A binder to this site on the antibiotic biosynthesis monooxygenase of Mycobacterium montefiorense must cover a largely helical surface where acidic and basic side chains lie among small patches of nonpolar ones. It has to reach those patches without leaving buried charges unpaired. The structures and binding effects described here were computed, not measured, and may be mistaken.

Target sequence: MTVTVILELKFKPEEVGAGRELMGRTLQVTRGFEGNVRTDVLVNEDDEAHWLVYEIWESVEHDEAYRAFRAGEGKVTQLPPLLAAPPVKTRYTTTDI

Starting antibody Fv: VH: EVQLVESGGGLVQPGGSLRLSCATSGYTFNVVRIHWVRQAPGKGLEWVASIYVLDGKTNYNQRFKGRFTISLDKSKRTAYLQMNSLRAEDTAVYYCASSFATIFHYWGQGTLVTVSS VL: DIQMTQSPSSLSASVGDRVTITCRASQSINPRYSNNVHWYQQKPGKAPKVLISYVSSLQSGVPSRFSGSGSGTDFTLTISSLQPEDFATYYCQHSRNGLSTFGQGTKVEIK

The predicted pose of the binder on its target:
């Protein structure tokens, strides 16, 4: 079963440009990772520093393998200094409502 | 301290079989795809096969017409390449490599397979 | 699957020269979803080493004289000022649907 992940990012206002460049490189890797079905960046219309990274993965296990990669070999050490708050990750399942 | 160590190469006659091994250590195992890539003397790199550690999904270069089979023993952190119906043109150094996000990050030193009468 | 064609197959250059190597994909590679074109360096008797990932991202520890660019079907590796340790064979690589393809290689030799 596919799963949806929302990663909320709040950039420091002066770092949005650097964030855009870093996340452009970072998400190329995400889109190439085994089991990534889709990854989109949504920017809040009223706050360009507030982003949602919308991800679809083939399964929970694929999402978890990707997170393990980002915790180890794929760690993005340049991202935390650009953020005003820690990232918030939430996983969802799709319903037929 | 990441290591990939190939073994099992050697001299084999045409029509013979050989099994290569790739023992891995030093990285998070479930996040990689393991590949075999070969290089004939004086020639370029040729991708042979791969297996994703998490789900065991395999992919093959069609040029080998099912003669080669990749497999994995997760408990030993070891991948294998079973090569059957070997031909002279299969003479090459065979590398084991690990990729994540399509990048071939870690490579072994290679093992030589010579197919000759 | 996508074929990668490199040119030139070999070149001779002097220390300090600017070197450009090209790689052409048989189909357009869509940058919006994944721009997974990677460049590797291989020295004689050694395994390849990744230099550049995703067209233009320099790997850690790789000198800044290496750069990559390109989009669609055409991708380049540039060495801005060739050094003695850069004499090697270079490969581009792409993966799609679990299938990986290397270019045929470009040998860079000292003149």
């Amino acid at each position: 079963m596919t799963v949806t992940v929302i990663l909320e990012l709040k950039f420091k206002p002066e770092e949005v440009g650097a964030g855009r460049e870093l996340m452009g490189r970072t998400l190329q890797v995400t889109r190439g990772f085994e089991g990534n079905v889709r990854t989109d960046v949504l920017v809040n219309e009223d706050d360009e520093a507030h982003w949602l990274v919308y991800e679809i993965w083939e399964s929970v296990e694929h999402d978890e393998a990707y997170r393990a990669f980002r915790a180890g070999e794929g760690k993005v050490t340049q991202l935390p200094p650009l953020l005003a708050a820690p990232p918030v990750k939430t996983r969802y399942t799709t319903t037929d409502i | 301290e990441v290591q990939l160590v190939e073994s099992g190469g050697g001299l084999v006659q045409p029509g013979g079989s050989l099994r290569l091994s790739c023992a891995t250590s030093g990285y998070t195992f479930n996040v990689v795809r393991i590949h075999w890539v070969r290089q004939a003397p004086g020639k370029g790199l040729e991708w042979v096969a791969s297996i994703y550690v998490l789900d065991g999904k395999t992919n093959y270069n069609q040029r080998f017409k099912g003669r080669f089979t990749i497999s994995l023993d997760k408990s030993k952190r070891t991948a294998y390449l079973q090569m059957n119906s070997l031909r002279a043109e299969d003479t090459a150094v065979y590398y084991c490599a690990s990729s994540f996000a399509t990048i071939f990050h870690y490579w072994g030193q290679g093992t030589l397979v010579t197919v000759s009468s | 699957d996508i074929q990668m064609t490199q040119s030139p197959s070999s070149l001779s250059a002097s220390v300090g020269d600017r070197v450009t190597i090209t790689c052409r994909a048989s189909q357009s590679i869509n940058p919006r979803y994944s721009n997974n074109v990677h460049w590797y360096q291989q020295k004689p008797g050694k395994a390849p080493k990744v230099l550049i990932s995703y067209v233009s991202s320099l790997q850690s520890g790789v000198p800044s004289r290496f750069s990559g660019s390109g989009s669609g079907t055409d991708f380049t590796l540039t060495i801005s000022s060739l050094q003695p340790e850069d004499f090697a064979t270079y490969y581009c690589q792409h993966s799609r649907n679990g299938l990986s393809t290397f270019g045929q290689g470009t040998k860079v030799e000292i003149k």

Residues are numbered sequentially along each chain. At the start, heavy V31 and F100 lay against target F69, heavy A101 and light Y54 against target V29, and heavy R33 and Y52 against target E34. Each mutant was made from, and compared with, the best design so far, called the parent.

Mutant 1, heavy Y52R with heavy Y106D, was predicted to bind much more weakly. Y52 in CDR-H2 had packed on target E34, and Y106 in CDR-H3 had packed on and hydrogen-bonded to target E73. Aspartate might repel E73, while arginine would crowd more positive charge near heavy R33, but no reliable pose emerged to test either idea.

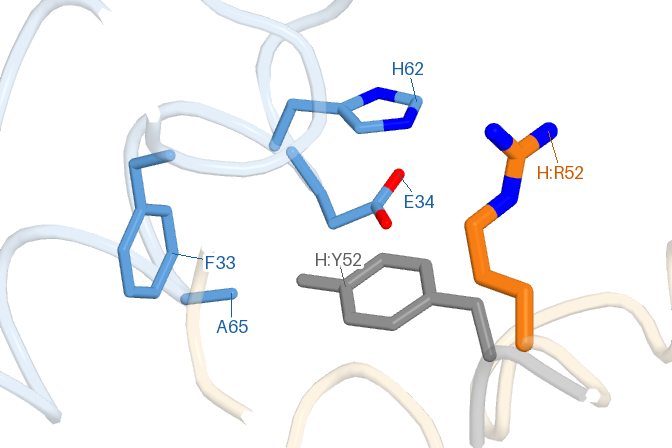
Heavy Y52R overlaid on the parent's pose near target F33, E34, H62 and A65, with the old side chain gray, the new one orange and target residues blue. Throughout, dashed lines are the polar contacts of just the one model drawn; the discussion ignores those that don't recur across predictions.

Mutant 2 combined heavy Y27S and light Y54R, and predicted binding fell sharply. Y27 in CDR-H1 had only grazed target E73, whereas Y54 in CDR-L2 had rested on target Q28 and V29. The complex could not be modelled with confidence. A flexible cation seems a poor substitute for a ring there, especially near target R25.

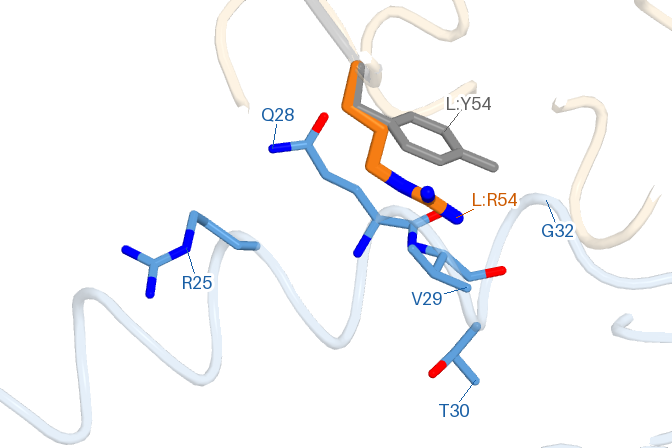
Light Y54R on the parent's pose, with target R25, Q28, V29, T30 and G32.

With heavy G26R, heavy Y52T and light Y33F, mutant 3 had greatly reduced predicted binding and no dependable pose. G26 and Y33 had merely brushed target E73 and R31, respectively. Threonine may be too short to replace the ring on target E34, although losing glycine could also have strained CDR-H1.

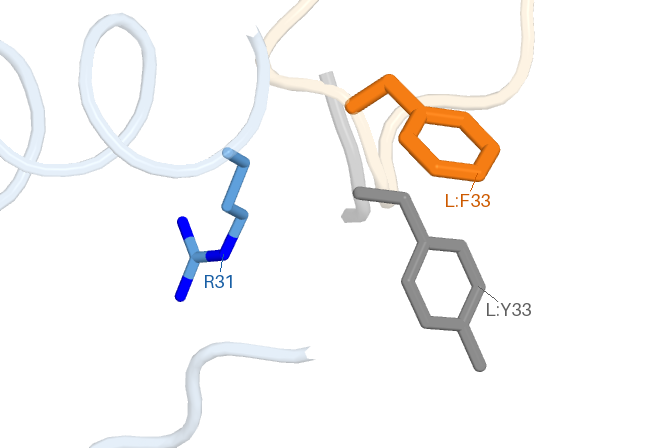
Light Y33F on the parent's pose, beside target R31.

Mutant 4, heavy V31I with light S57N, was predicted to bind more tightly and became the parent. Valine in CDR-H1 had packed on target A65, A68 and F69; the larger isoleucine met F69 and E73. In CDR-L2, serine had scarcely reached target R25, whereas asparagine packed on it and hydrogen-bonded to target Q28. The extra reach of either side chain could have helped.

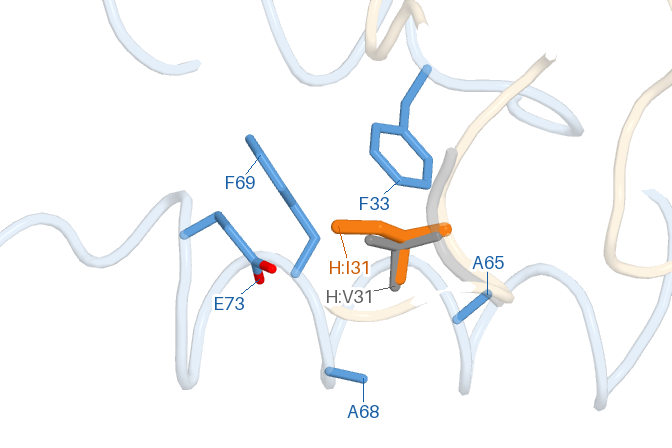
Heavy V31I with target F33, A65, A68, F69 and E73.

Heavy N30S and heavy D55S left mutant 5 with much weaker predicted binding. Position 30 only skimmed target A65 before and after. In CDR-H2, D55 had hydrogen-bonded to target H62, but serine made no lasting contact, and heavy I31 also lost target E73. The shorter, neutral side chain may have anchored this loop less well.

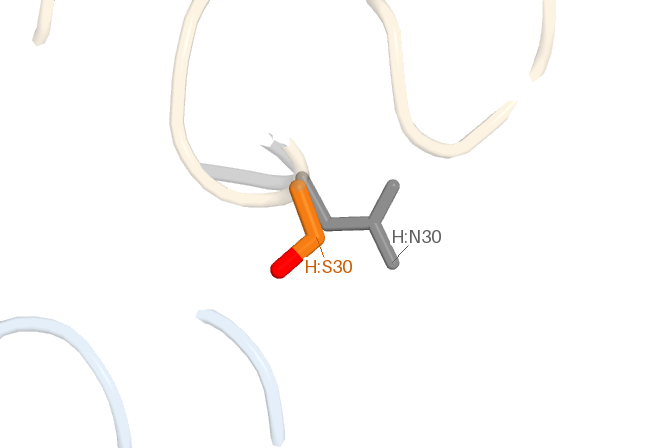
Heavy N30S, with no target residue near enough to draw.

For mutant 6, heavy I103A with light N35G, predicted binding was improved, and both edits were carried forward. Neither new residue touched the target steadily, and of the old ones only N35 had grazed target Q28. Heavy A101 and T102, however, now packed on target G32, suggesting that trimming side chains let CDR-H3 settle closer. Heavy I31 lost target E73, and heavy D55 came near the like charge of target E34.

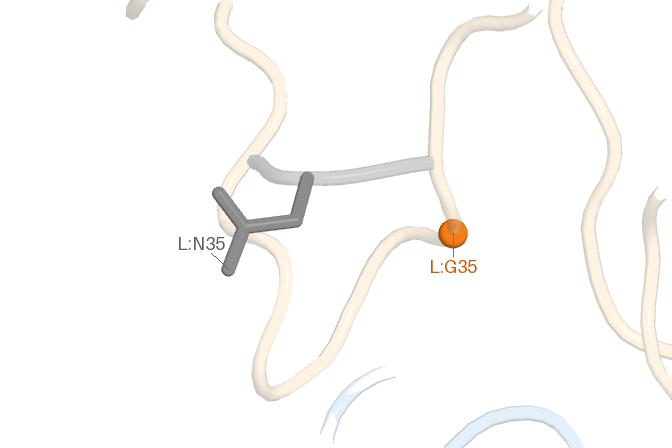
Light N35G, with the old binder overlaid on the new pose and no target residue within drawing range.

Mutant 7, heavy Y52L with heavy F100L, was predicted to bind far more weakly. L52 still packed on target E34, while position 100 in CDR-H3 traded target F69 and E73 for F33 and F69. Heavy I31 gained target F33, but heavy L54 lost target E61 and light N57 lost target R25. Leucine preserved nonpolar character, so the size or flatness of one or both rings may have mattered.

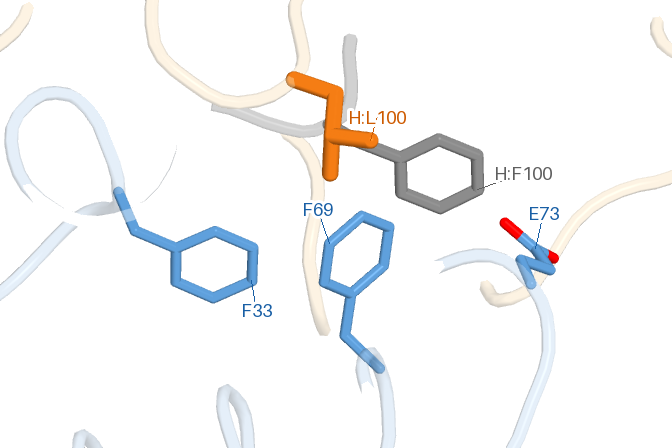
Heavy F100L with target F33, F69 and E73.

In mutant 8, heavy D55N and light Y54W greatly reduced predicted binding. Asparagine removed the like-charge pairing with target E34 but gave up the hydrogen bond to target H62. Tryptophan covered target Q28 and V29 as tyrosine had, yet light N57 lost target R25, possibly displaced by the wider ring. Any relief of repulsion was evidently insufficient.

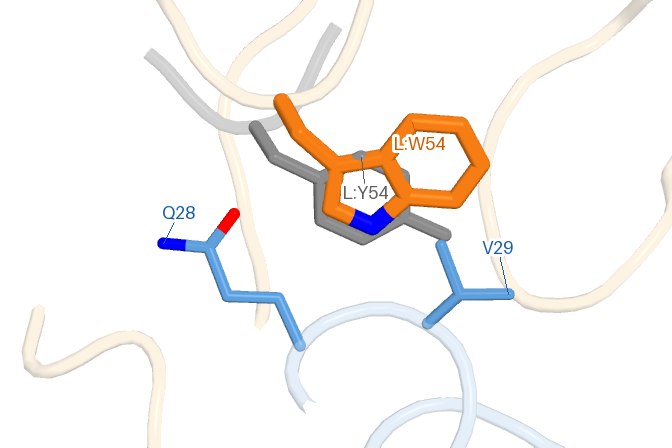
Light Y54W against target Q28 and V29.

Mutant 9 carried light R32L, Y54S and N57D and was predicted to bind much more weakly. R32 in CDR-L1 had packed on target R31 despite their like charges, hydrogen-bonded to the target T39 backbone and formed a salt bridge with target D40. Leucine kept only the packing. S54 barely reached target Q28, and D57 barely reached target R25 despite its complementary charge. Heavy T28 and T102 also lost their hold on target E73 and G32, suggesting that the loosening spread across both chains.

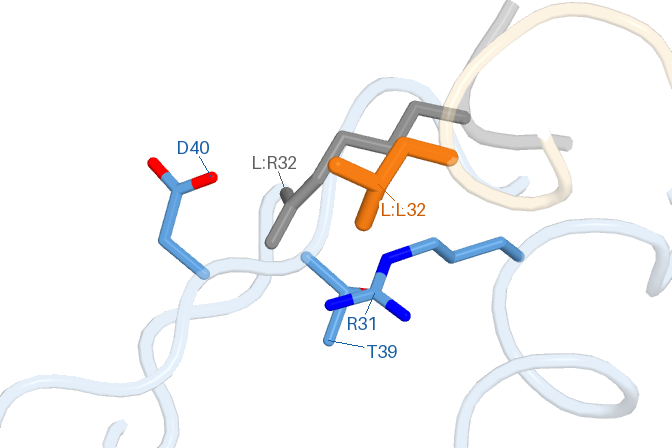
Light R32L with target R31, T39 and D40.

Mutant 10, with heavy V32T, heavy H105D and light Q59E, showed improved predicted binding and became the parent. None of these positions held a steady target contact before or after. Heavy I31 gained target A68 and heavy F100 gained target F33, while heavy L54 and D55 both let go of target H62. Better nonpolar packing may have outweighed that loss, but the contacts did not reveal which edit caused it.

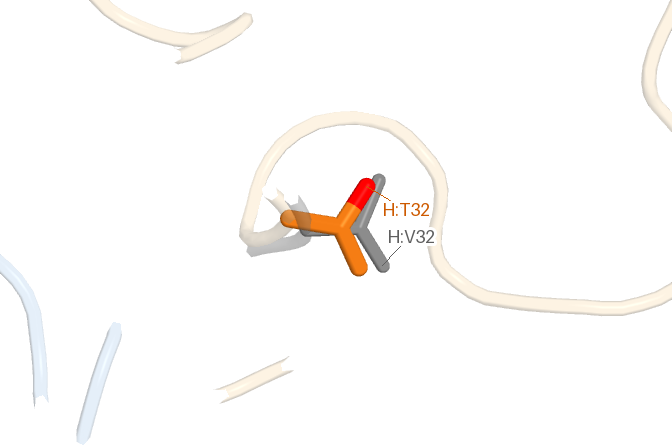
Heavy V32T, with no target residue close enough to show.

Mutant 11, combining heavy Y52D, heavy L54Y and light N36H, was predicted to bind far more weakly. Its pose was uncertain. Aspartate put an acid where the ring had met target E34, inviting repulsion, and tyrosine added bulk where leucine had fitted against target E61. N36 had only brushed target Q28.

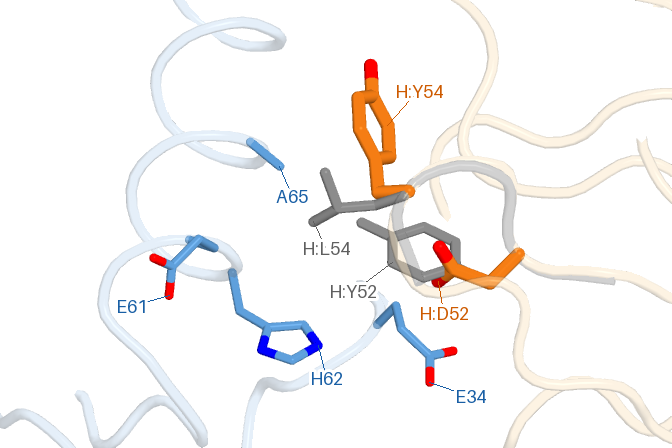
Heavy L54Y and Y52D on the parent's pose, with target E34, E61, H62 and A65.

With heavy A101S and light R32H, predicted binding of mutant 12 was essentially unchanged, and the parent was retained. Serine kept alanine's packing on target V29, G32 and F33 and added a hydrogen bond to the V29 backbone. Histidine packed on and hydrogen-bonded to target R31 but gave up target T39 and D40, while heavy I31 lost target A68. The D40 salt bridge thus seemed dispensable here, though gains and losses may have cancelled.

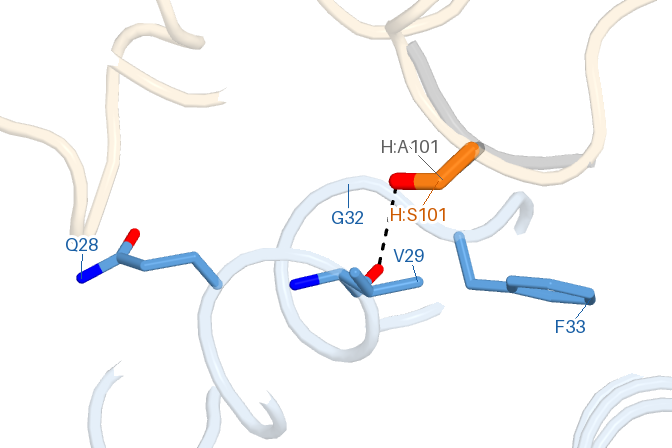
Heavy A101S with target Q28, V29, G32 and F33.

Heavy Y27H, light P31V and light N57G gave mutant 13 sharply reduced predicted binding. The pose shifted: position 27 left the edge of target E73 to hydrogen-bond and pack with target E21, and light 31 moved from the fringe of target R31 to that of D46. Glycine lost asparagine's packing on target R25, heavy F100 lost target F33, and light R32 lost target T39. The new hydrogen bond probably reflected a displaced binder.

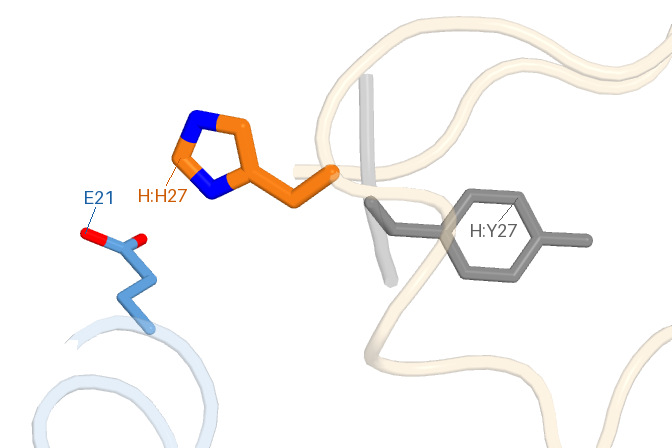
Heavy Y27H near target E21, with the old binder overlaid on the new pose.

Mutant 14, heavy Y27D with heavy D55Y, was predicted to bind much more weakly and could not be placed reliably. The edits introduced an acid near target E73 and replaced the acid near target E34 with a bulky ring. Since Y27 had hardly touched the target, any contribution it made may have come from supporting CDR-H1.

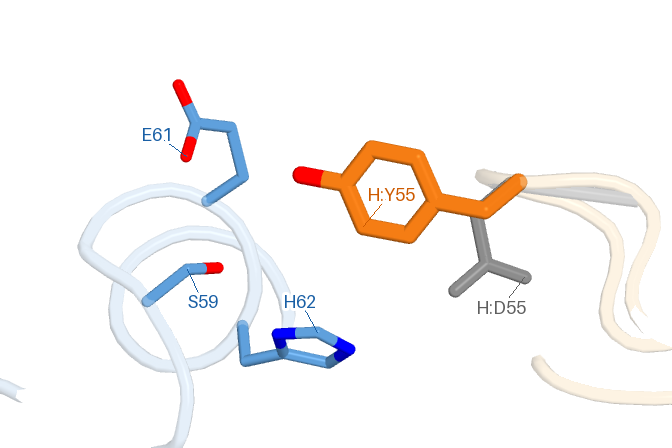
Heavy D55Y on the parent's pose, with target S59, E61 and H62.

Predicted binding was greatly reduced for mutant 15, which carried heavy R33H, light R32K and light N36S. No trustworthy pose was obtained. Histidine, short and mostly neutral, would be unlikely to preserve the salt bridge from heavy R33 to target E34. That seems the likelier cost, since lysine kept the positive charge that had faced target D40 and light N36 had barely met target Q28.

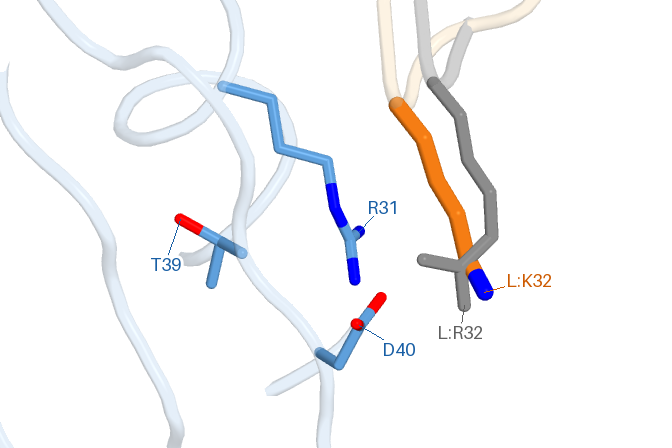
Light R32K with target R31, T39 and D40.

Mutant 16, with heavy Y27P, heavy T102P and light Y54M, was predicted to bind far more weakly. Its binding mode remained unresolved. The prolines may have distorted CDR-H1 near target E73 and CDR-H3 where it lay on target G32, while methionine removed the flat face that had covered target Q28 and V29.

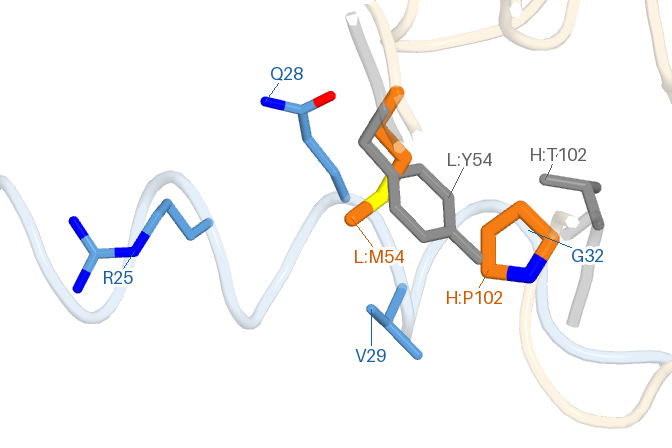
Light Y54M and heavy T102P with target R25, Q28, V29 and G32.

For mutant 17, heavy F100G, heavy A101S and light Y54R, predicted binding dropped steeply, with no credible pose. Serine at 101 had been tolerated in mutant 12. Suspicion therefore fell on the loss of the rings, F100 from target F33, F69 and E73, and Y54 from target Q28 and V29.

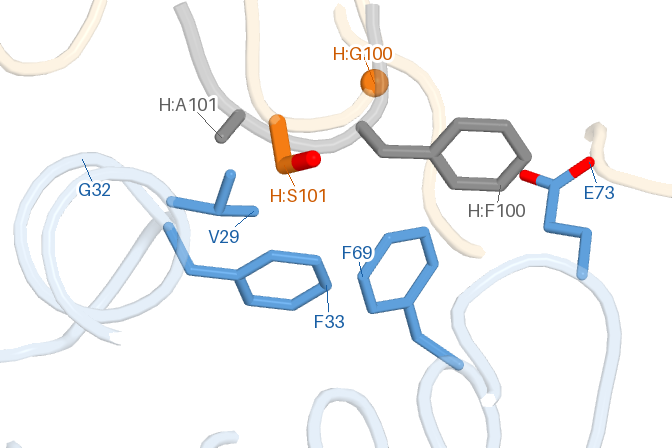
Heavy A101S and F100G with target V29, G32, F33, F69 and E73.

The best design was mutant 10, which had a confidently modelled interface and was predicted to bind far more tightly than the start. It carried heavy V31I, V32T, I103A and H105D with light N35G, S57N and Q59E.

Final sequence: VH: EVQLVESGGGLVQPGGSLRLSCATSGYTFNITRIHWVRQAPGKGLEWVASIYVLDGKTNYNQRFKGRFTISLDKSKRTAYLQMNSLRAEDTAVYYCASSFATAFDYWGQGTLVTVSS VL: DIQMTQSPSSLSASVGDRVTITCRASQSINPRYSGNVHWYQQKPGKAPKVLISYVSNLESGVPSRFSGSGSGTDFTLTISSLQPEDFATYYCQHSRNGLSTFGQGTKVEIK

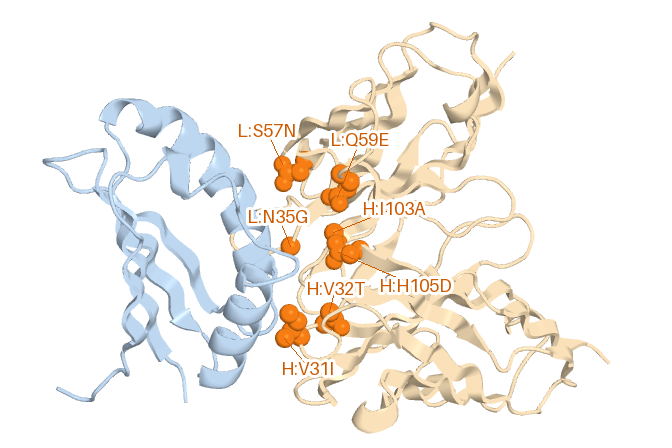
The final complex, with the target pale blue, the binder pale orange and side chains that differ from the start as orange spheres.

Taken together, the predictions favored nonpolar packing at the centre: heavy I31 on target A65, A68 and F69, aromatic heavy F100 on target F33, F69 and E73, and a small residue at heavy 101, with T102 beside it, over target G32. Target E34 was best met by heavy Y52 and the positive charges of heavy R33 and K57. Light Y54 suited target Q28 and V29, and neutral, polar light N57 suited target R25. At the edges, heavy T28 hydrogen-bonded to target E73, heavy L54 packed on target E61, and arginine or histidine at light 32 lay against target R31.

The predictions disfavored replacing heavy Y27, Y52, D55 or F100, or light Y54, even with similar residues, and new acids near target E34 or E73 also accompanied large losses. Because no edit was tested alone, each of these preferences remains an inference. The modelled gains came with the aromatic and E34 contacts intact, alongside modestly longer contact residues or changes at positions with little or no target contact.